The target is an SRPBCC family protein from Streptomyces.

Target sequence: MWETTKTAETTAAPQAVWSRYEDPTTWPSWNPELVAVDRQGPFATGTTGTVTNEGQPAMPFTLVSVDEGKGFTMETQPGGGLIAQSICSLTPLDNGGTLISHTMRLDGPPADQVGAAQGPAFAASLDKGVKELAELATR

Starting nanobody, numbered sequentially along the chain: QVQLQESGGGLVQAGGSLRLSCAASGSYSSSAVMTWYRQAPGKQREWVATMGPDGSTKYASSVEGRFTLSRDNAKNTVYLQMNSLKPEDTAVYYCNLFEGLKAYWGQGTQVTVSS

Here is the predicted structure of the unmutated complex.
Amino acid sequence: MWETTKTAETTAAPQAVWSRYEDPTTWPSWNPELVAVDRQGPFATGTTGTVTNEGQPAMPFTLVSVDEGKGFTMETQPGGGLIAQSICSLTPLDNGGTLISHTMRLDGPPADQVGAAQGPAFAASLDKGVKELAELATR
Amino acid sequence: QVQLQESGGGLVQAGGSLRLSCAASGSYSSSAVMTWYRQAPGKQREWVATMGPDGSTKYASSVEGRFTLSRDNAKNTVYLQMNSLKPEDTAVYYCNLFEGLKAYWGQGTQVTVSS
Repeated sequence: MWETTKTAETTAAPQAVWSRYEDPTTWPSWNPELVAVDRQGPFATGTTGTVTNEGQPAMPFTLVSVDEGKGFTMETQPGGGLIAQSICSLTPLDNGGTLISHTMRLDGPPADQVGAAQGPAFAASLDKGVKELAELATR
Repeated sequence: QVQLQESGGGLVQAGGSLRLSCAASGSYSSSAVMTWYRQAPGKQREWVATMGPDGSTKYASSVEGRFTLSRDNAKNTVYLQMNSLKPEDTAVYYCNLFEGLKAYWGQGTQVTVSS
């Protein structure tokens, strides 16, 4: 198992950040390689759908947990027993803003070697994405 | 784009050996991870072995000690030396390359081990 966590603070209230998670059309704005998200149902535990990255076929996902206004976990299986989770959580700040936390977790037989080889790039992309979301949420 | 081509499959008696090759071509990162999988009829694709770009190797317990990964960096080719083959090793063997969470697959090569 391999994982990394990146955080960013924003002046946007937790509900403003949450509304961007709920609206899949906003996801490419803080995930630059992501082309499309097709969620097949409500933003709720058990809902499935697909994500499409540039130059790749659509990949199925499952929302394995959704805690309204507080966080969610999305799971994909890129193939070969690799399991990828995006774990997003929001913590209210005393000033009315939000601490955004994004964790990427890899599991399955190739996870340790994929994480060792590509982890710095994953971490850099995650950091850029959480900071972009923190900025975009104030608009 | 990445293209993967497996070769070296065939029919062999139990106890025999085969060497599979996976040649990678196209544009991909030097941090890409090359992996072997196999799929027997009616079963899910199963992980066999992974080679990291640093040359590290990891094997499924069912093949450890019998299968060995190696590579030729000049040819962008990873090899799977399969020794002491058993009938349960019969499968289509697939080469895979992970670049980020993007998985690229070859067409597969059939390995058949007769008892």

All structures and binding effects here are inferred by computation, not observed in experiments.

## K58H and K102S

Q: The starting nanobody is our working design. Its Lys58 (CDR2) forms a salt bridge with target Asp112, while Lys102 (CDR3) pairs with target Glu33 and touches Gln56. Do K58H and K102S weaken or strengthen the predicted association?

A: They weaken it greatly and are dropped. No reliable binding arrangement emerges, perhaps because both salt bridges are removed at once.

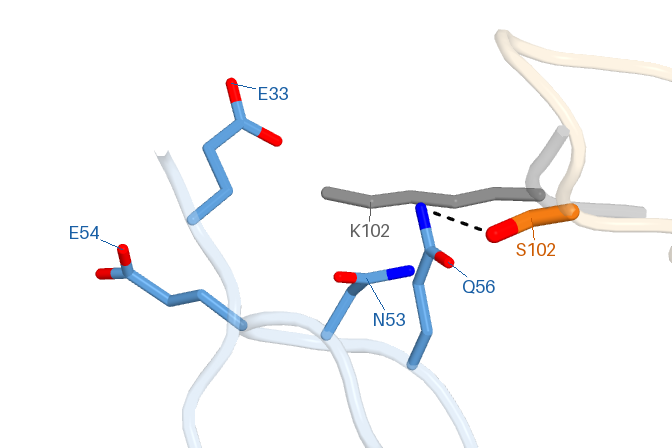
K102S near target Glu33 and Gln56, with the old side chain gray, the new one orange and target residues blue. The close-ups each come from a single predicted structure, whose polar contacts are dashed; the text counts only contacts that most of the models share.

## S56D, K58Q and F98Y

Q: In CDR2, Ser56 hydrogen-bonds to target Gln113 and Lys58 pairs with Asp112. In CDR3, Phe98 lies against target Leu82, Pro110 and Val114. I need predicted binding at least as good as the working design's. Does S56D/K58Q/F98Y clear that bar?

A: Yes, it roughly matches it, but is not adopted. Tyr98 adds a hydrogen bond to the backbone of target Gly79. Asp56 only grazes Gln113, and Gln58 rests against it without a salt bridge. Gains and losses may cancel.

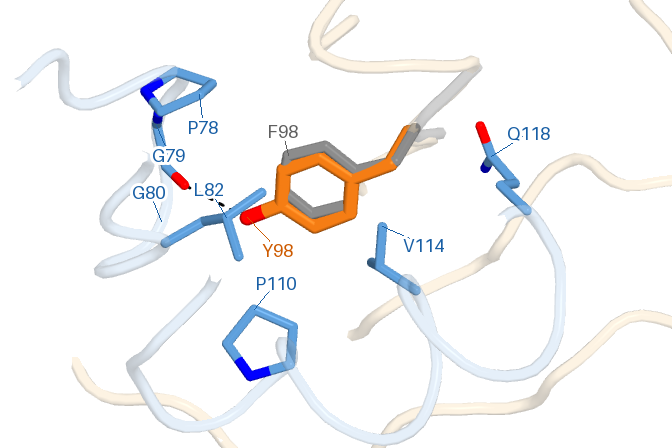
F98Y among target Gly79, Leu82, Pro110 and Val114.

## S31G, E99N and L101R

Q: Ser31 (CDR1) makes a backbone hydrogen bond with target Gln118, which Glu99 (CDR3) just brushes. Leu101 (CDR3) nestles among target Pro78, Ala84, Met104 and Phe122. Is S31G/E99N/L101R predicted to strengthen or weaken binding?

A: To weaken it severely, leaving no trustworthy pose, so it is discarded. Burying arginine's charge in a hydrophobic pocket is a plausible cause, though the other replacements may contribute.

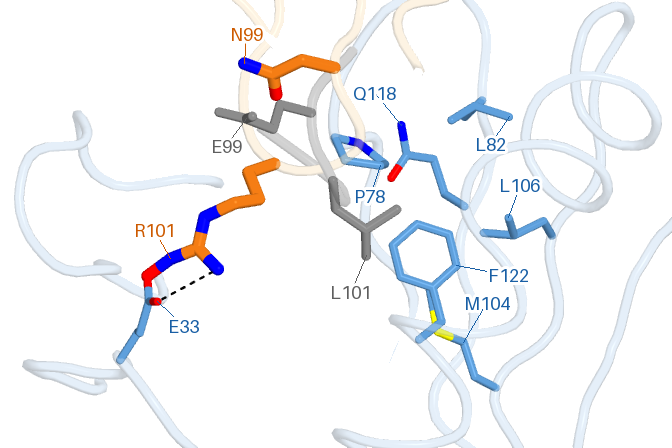
L101R and E99N near target Met104, Gln118 and Phe122.

## F98S and Y104H

Q: In CDR3, Phe98 covers target Leu82, Pro110 and Val114, while Tyr104 scarcely reaches target Gln56. Claim: F98S/Y104H and the working design are predicted to bind about equally. True or false?

A: False; the variant does far worse and is set aside. It has no dependable pose, probably because serine is too small and polar to cover that hydrophobic patch.

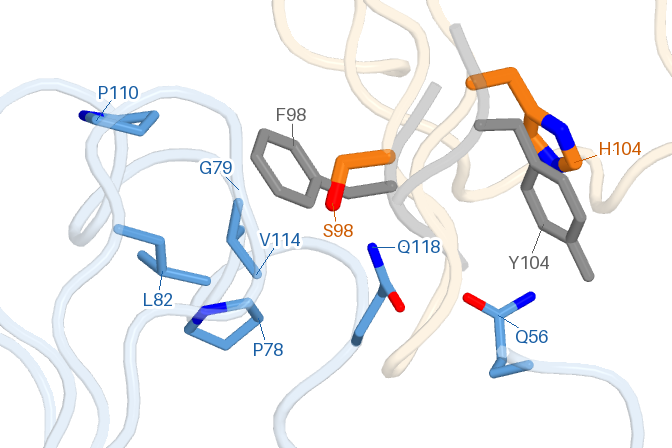
F98S and Y104H near target Gln56, Leu82, Pro110 and Val114.

## A32Q, G100V and K102E

Q: Ala32 (CDR1) grazes target Gln118. In CDR3, the backbone of Gly100 hydrogen-bonds to Gln118, and Lys102 pairs with target Glu33. Is A32Q/G100V/K102E favourable or unfavourable for predicted binding?

A: Strongly unfavourable, with no convincing complex, and it is dropped. Glu102 may repel target Glu33, and branched valine may strain a loop shape that glycine allows.

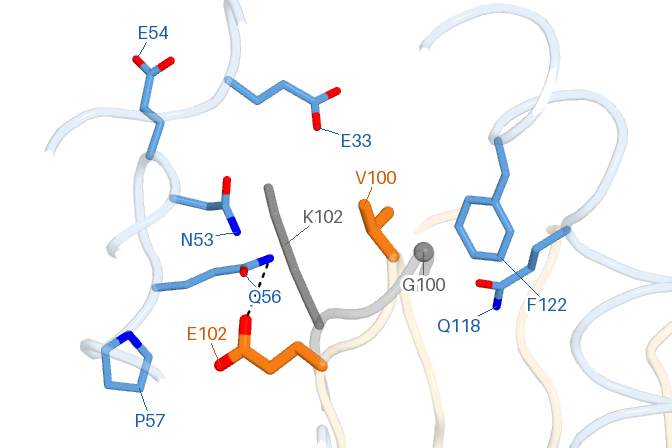
K102E and G100V near target Glu33, Gln56 and Gln118.

## S31R and K102R

Q: Ser31 (CDR1) bonds to target Gln118 through its backbone, and Lys102 (CDR3) contacts target Glu33 and Gln56. Is predicted binding better after S31R and K102R, or not?

A: Much better, and this becomes the working design. Arg31 keeps the backbone bond and adds contact with target Ala117 on the same helix. Arg102 stays positive but lies against target Pro57, without the salt bridge. The added packing may help, though it hardly explains so large a gain.

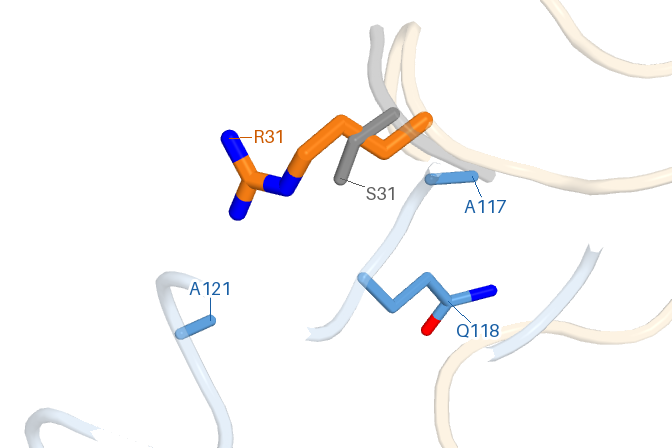
S31R beside target Ala117, Gln118 and Ala121.

## G52L and P53V

Q: In CDR2, Gly52 brushes target Gln113 and Pro53 rests on Ala117. Do G52L and P53V weaken or strengthen the modelled association?

A: They weaken it and are not kept. Leu52 meets Gln113, but Val53 finds no stable contact. The binder shifts, losing Arg31's contact with Ala117 and Thr50's bond to Gln113. Leucine's bulk or the loss of proline's rigidity could be responsible.

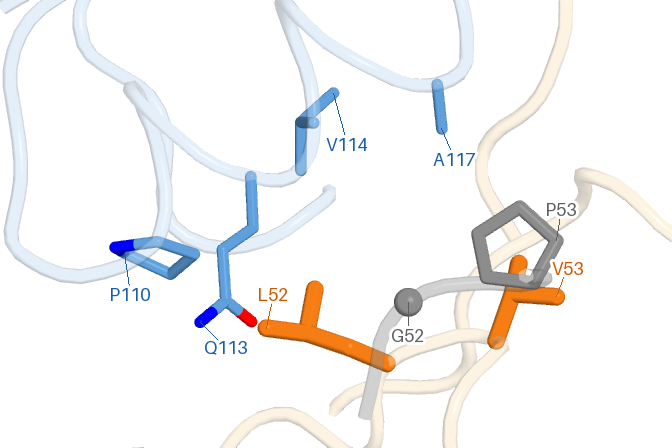
G52L and P53V beside target Gln113 and Ala117.

## R31T, F98I and A103L

Q: Arg31 (CDR1) contacts target Ala117 and Gln118. In CDR3, Phe98 touches target Gly79, Leu82, Pro110 and Val114, while Ala103 hardly reaches Pro78. I need at least the working design's predicted binding. Does R31T/F98I/A103L deliver?

A: Yes, it surpasses it and becomes the working design. Thr31 preserves both contacts, and Ile98 still covers the hydrophobic patch. Leu103 lies against target Pro78 and Gly79, while binder Leu101 trades target Ala84 for Leu106. Fuller packing on the Pro78 loop is a likely contributor.

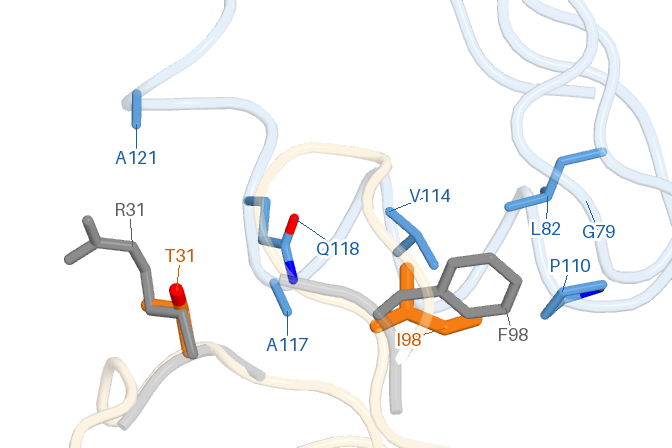
F98I and R31T near target Leu82, Val114, Ala117 and Gln118.

## T50I and E99L

Q: Thr50 (CDR2) touches target Gln113 and makes a backbone hydrogen bond with it, while Glu99 (CDR3) skims Gln118. Is T50I/E99L predicted to strengthen or weaken binding?

A: Neither; it stays about the same, so the working design stands. Ile50 spreads across target Pro109, Pro110 and Gln113, but gives up the hydrogen bond, perhaps an even trade. Leu99 remains peripheral.

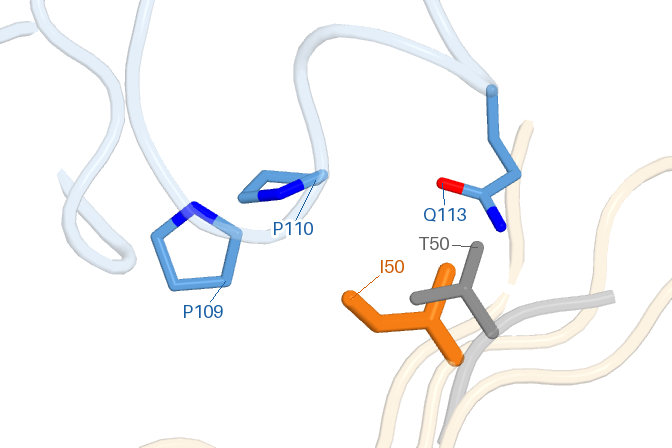
T50I beside target Pro109, Pro110 and Gln113.

## S56T and L101I

Q: Ser56 (CDR2) hydrogen-bonds to target Gln113, and Leu101 (CDR3) sits among target Pro78, Met104, Leu106 and Phe122. Claim: S56T/L101I and the working design bind about equally in the model. True or false?

A: False; the variant is far worse and is discarded. Thr56 keeps its bonds, but Ile101 loses the pocket and touches target Asn53 instead. Isoleucine branches closer to the backbone than leucine, which suggests that the pocket needs a particular shape as well as hydrophobicity.

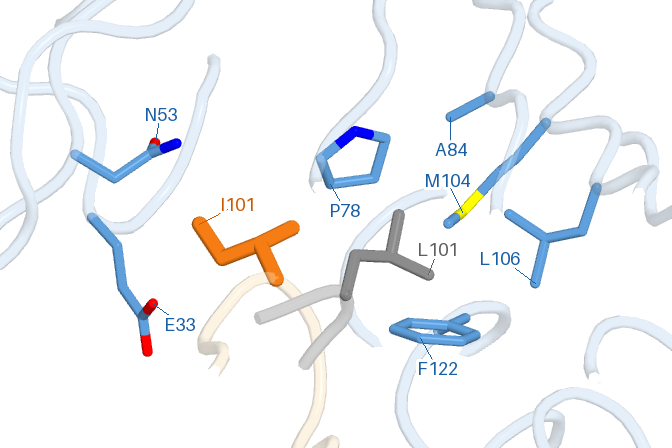
L101I near target Asn53, Met104, Leu106 and Phe122.

## G52S and G100R

Q: Gly52 (CDR2) barely meets target Gln113, and Gly100 (CDR3) offers only a backbone bond to Gln118. Is G52S/G100R favourable or unfavourable for computed binding?

A: Favourable, and it becomes the working design. Ser52 hydrogen-bonds to Gln113, although binder Ser56 loses its bond there. Arg100 retains the backbone bond and adds a salt bridge with target Glu33. Both glycines apparently leave room for a useful polar side chain.

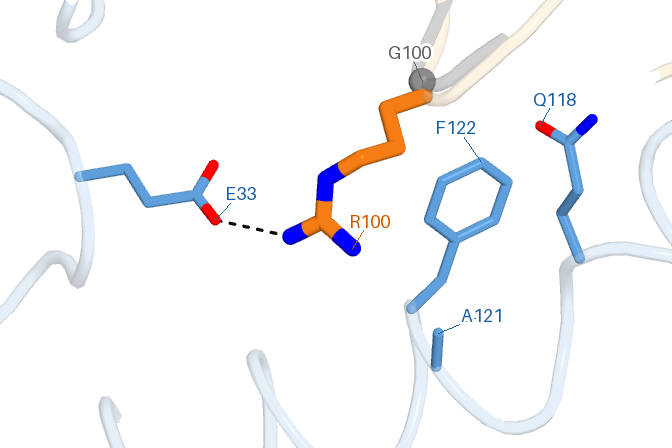
G100R near target Glu33, Gln118 and Phe122.

## T50H and R102D

Q: Thr50 (CDR2) engages target Gln113. Arg102 (CDR3) now hydrogen-bonds to the backbone of target Gly55 and touches Gln56. Is predicted binding better after T50H and R102D, or not?

A: No, it is worse, and neither is kept. His50 bonds to Gln113, but binder Ser52 no longer does. Asp102 still touches Gln56 but lacks the Gly55 bond, plausibly because aspartate is short and cannot donate a hydrogen bond as arginine does.

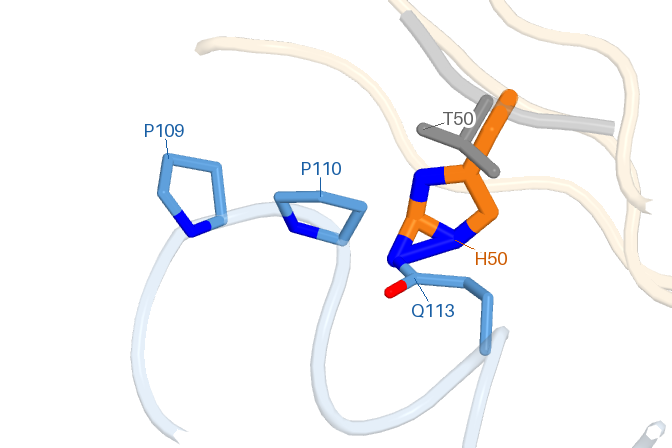
T50H near target Pro109, Pro110 and Gln113.

## S52A and L103I

Q: Ser52 (CDR2) hydrogen-bonds to target Gln113, and Leu103 (CDR3) lies on target Pro78 and Gly79. Do S52A and L103I weaken or strengthen the predicted association?

A: They weaken it and are dropped. Ala52 touches Gln113 but has no hydroxyl to bond with it. Ile103 keeps leucine's contacts, yet binder Arg102 loses its bond to target Gly55. Either lost bond could matter.

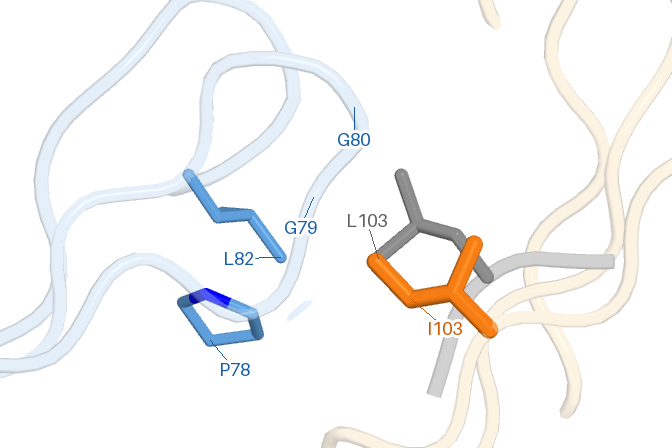
L103I beside target Pro78 and Gly79.

## T31N and L103V

Q: Thr31 (CDR1) contacts target Ala117 and Gln118, while Leu103 (CDR3) covers target Pro78 and Gly79. I need a binder predicted to be at least as good as the working design. Does T31N/L103V qualify?

A: No, it falls far short and is set aside. Asn31 preserves threonine's contacts, but the shorter Val103 misses Pro78. Binder Arg102 loses target Gly55, and framework Trp105 loses target Gly80, suggesting that Leu103 helps seat its neighbours.

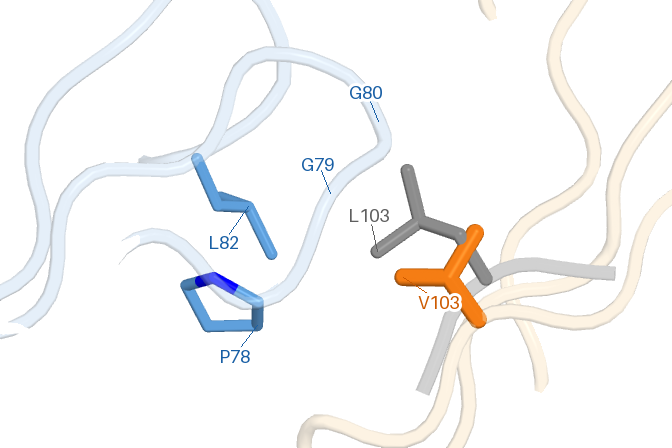
L103V beside target Pro78, Gly79 and Gly80.

## T50S, I98S and R100I

Q: Thr50 (CDR2) engages target Gln113. In CDR3, Ile98 covers target Leu82, Pro110 and Val114, and Arg100 pairs with Glu33. Is T50S/I98S/R100I predicted to strengthen or weaken binding?

A: To weaken it greatly, so it is not adopted. The binder shifts, Ser50 only skims the target, and Ser98 keeps just its backbone bond to Gln118. Ile100 gives up the salt bridge and contacts target Leu106, Gln118 and Phe122, while binder Leu101 loses Met104 and Leu106. Disrupted hydrophobic anchoring probably accounts for much of the loss.

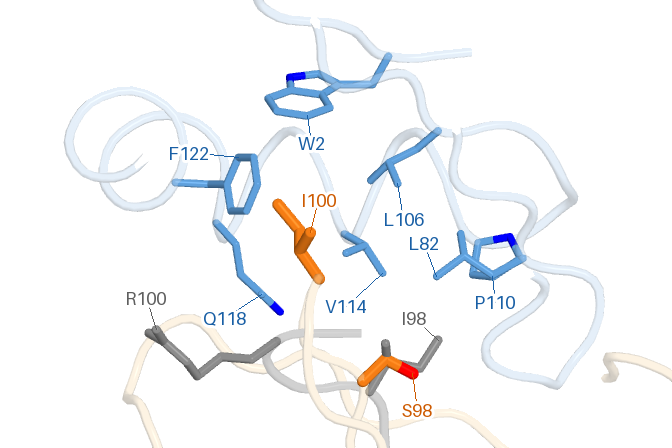
R100I and I98S near target Leu82, Leu106, Val114 and Phe122.

## What the predictions favor

The best design carries S31T, G52S, F98I, G100R, K102R and A103L. It has a confidently modelled interface and is predicted to bind far better than the start.

Final sequence: QVQLQESGGGLVQAGGSLRLSCAASGSYSSTAVMTWYRQAPGKQREWVATMSPDGSTKYASSVEGRFTLSRDNAKNTVYLQMNSLKPEDTAVYYCNLIERLRLYWGQGTQVTVSS

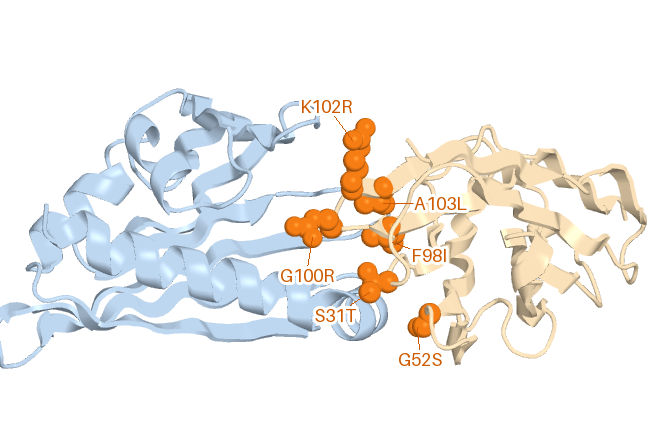
The final complex, with the target pale blue, the binder pale orange and side chains that differ from the start as orange spheres.

Since replacements come in groups, each position's role is an inference. The predictions favor a hydrophobic core in CDR3: isoleucine or an aromatic at 98 over target Leu82, Pro110 and Val114, leucine at 101 against Met104, Leu106 and Phe122, and leucine at 103 on Pro78 and Gly79.

Around that core, they favor binder Arg100 facing target Glu33, Arg102 beside Gly55 and Gln56, and a hydroxyl at 52 for Gln113. Binder Thr31 and Pro53 rest on target Ala117, while the backbone at 31, 98 and 100 bonds to Gln118. Framework Tyr37, Trp47 and Trp105 support the interface at target Gly80 and Pro109.

The predictions argue against serine at binder position 98, arginine or isoleucine at 101, acidic residues at 102, and valine or isoleucine at 100 or 103. Even a hydrophobic replacement needs the right shape for this target.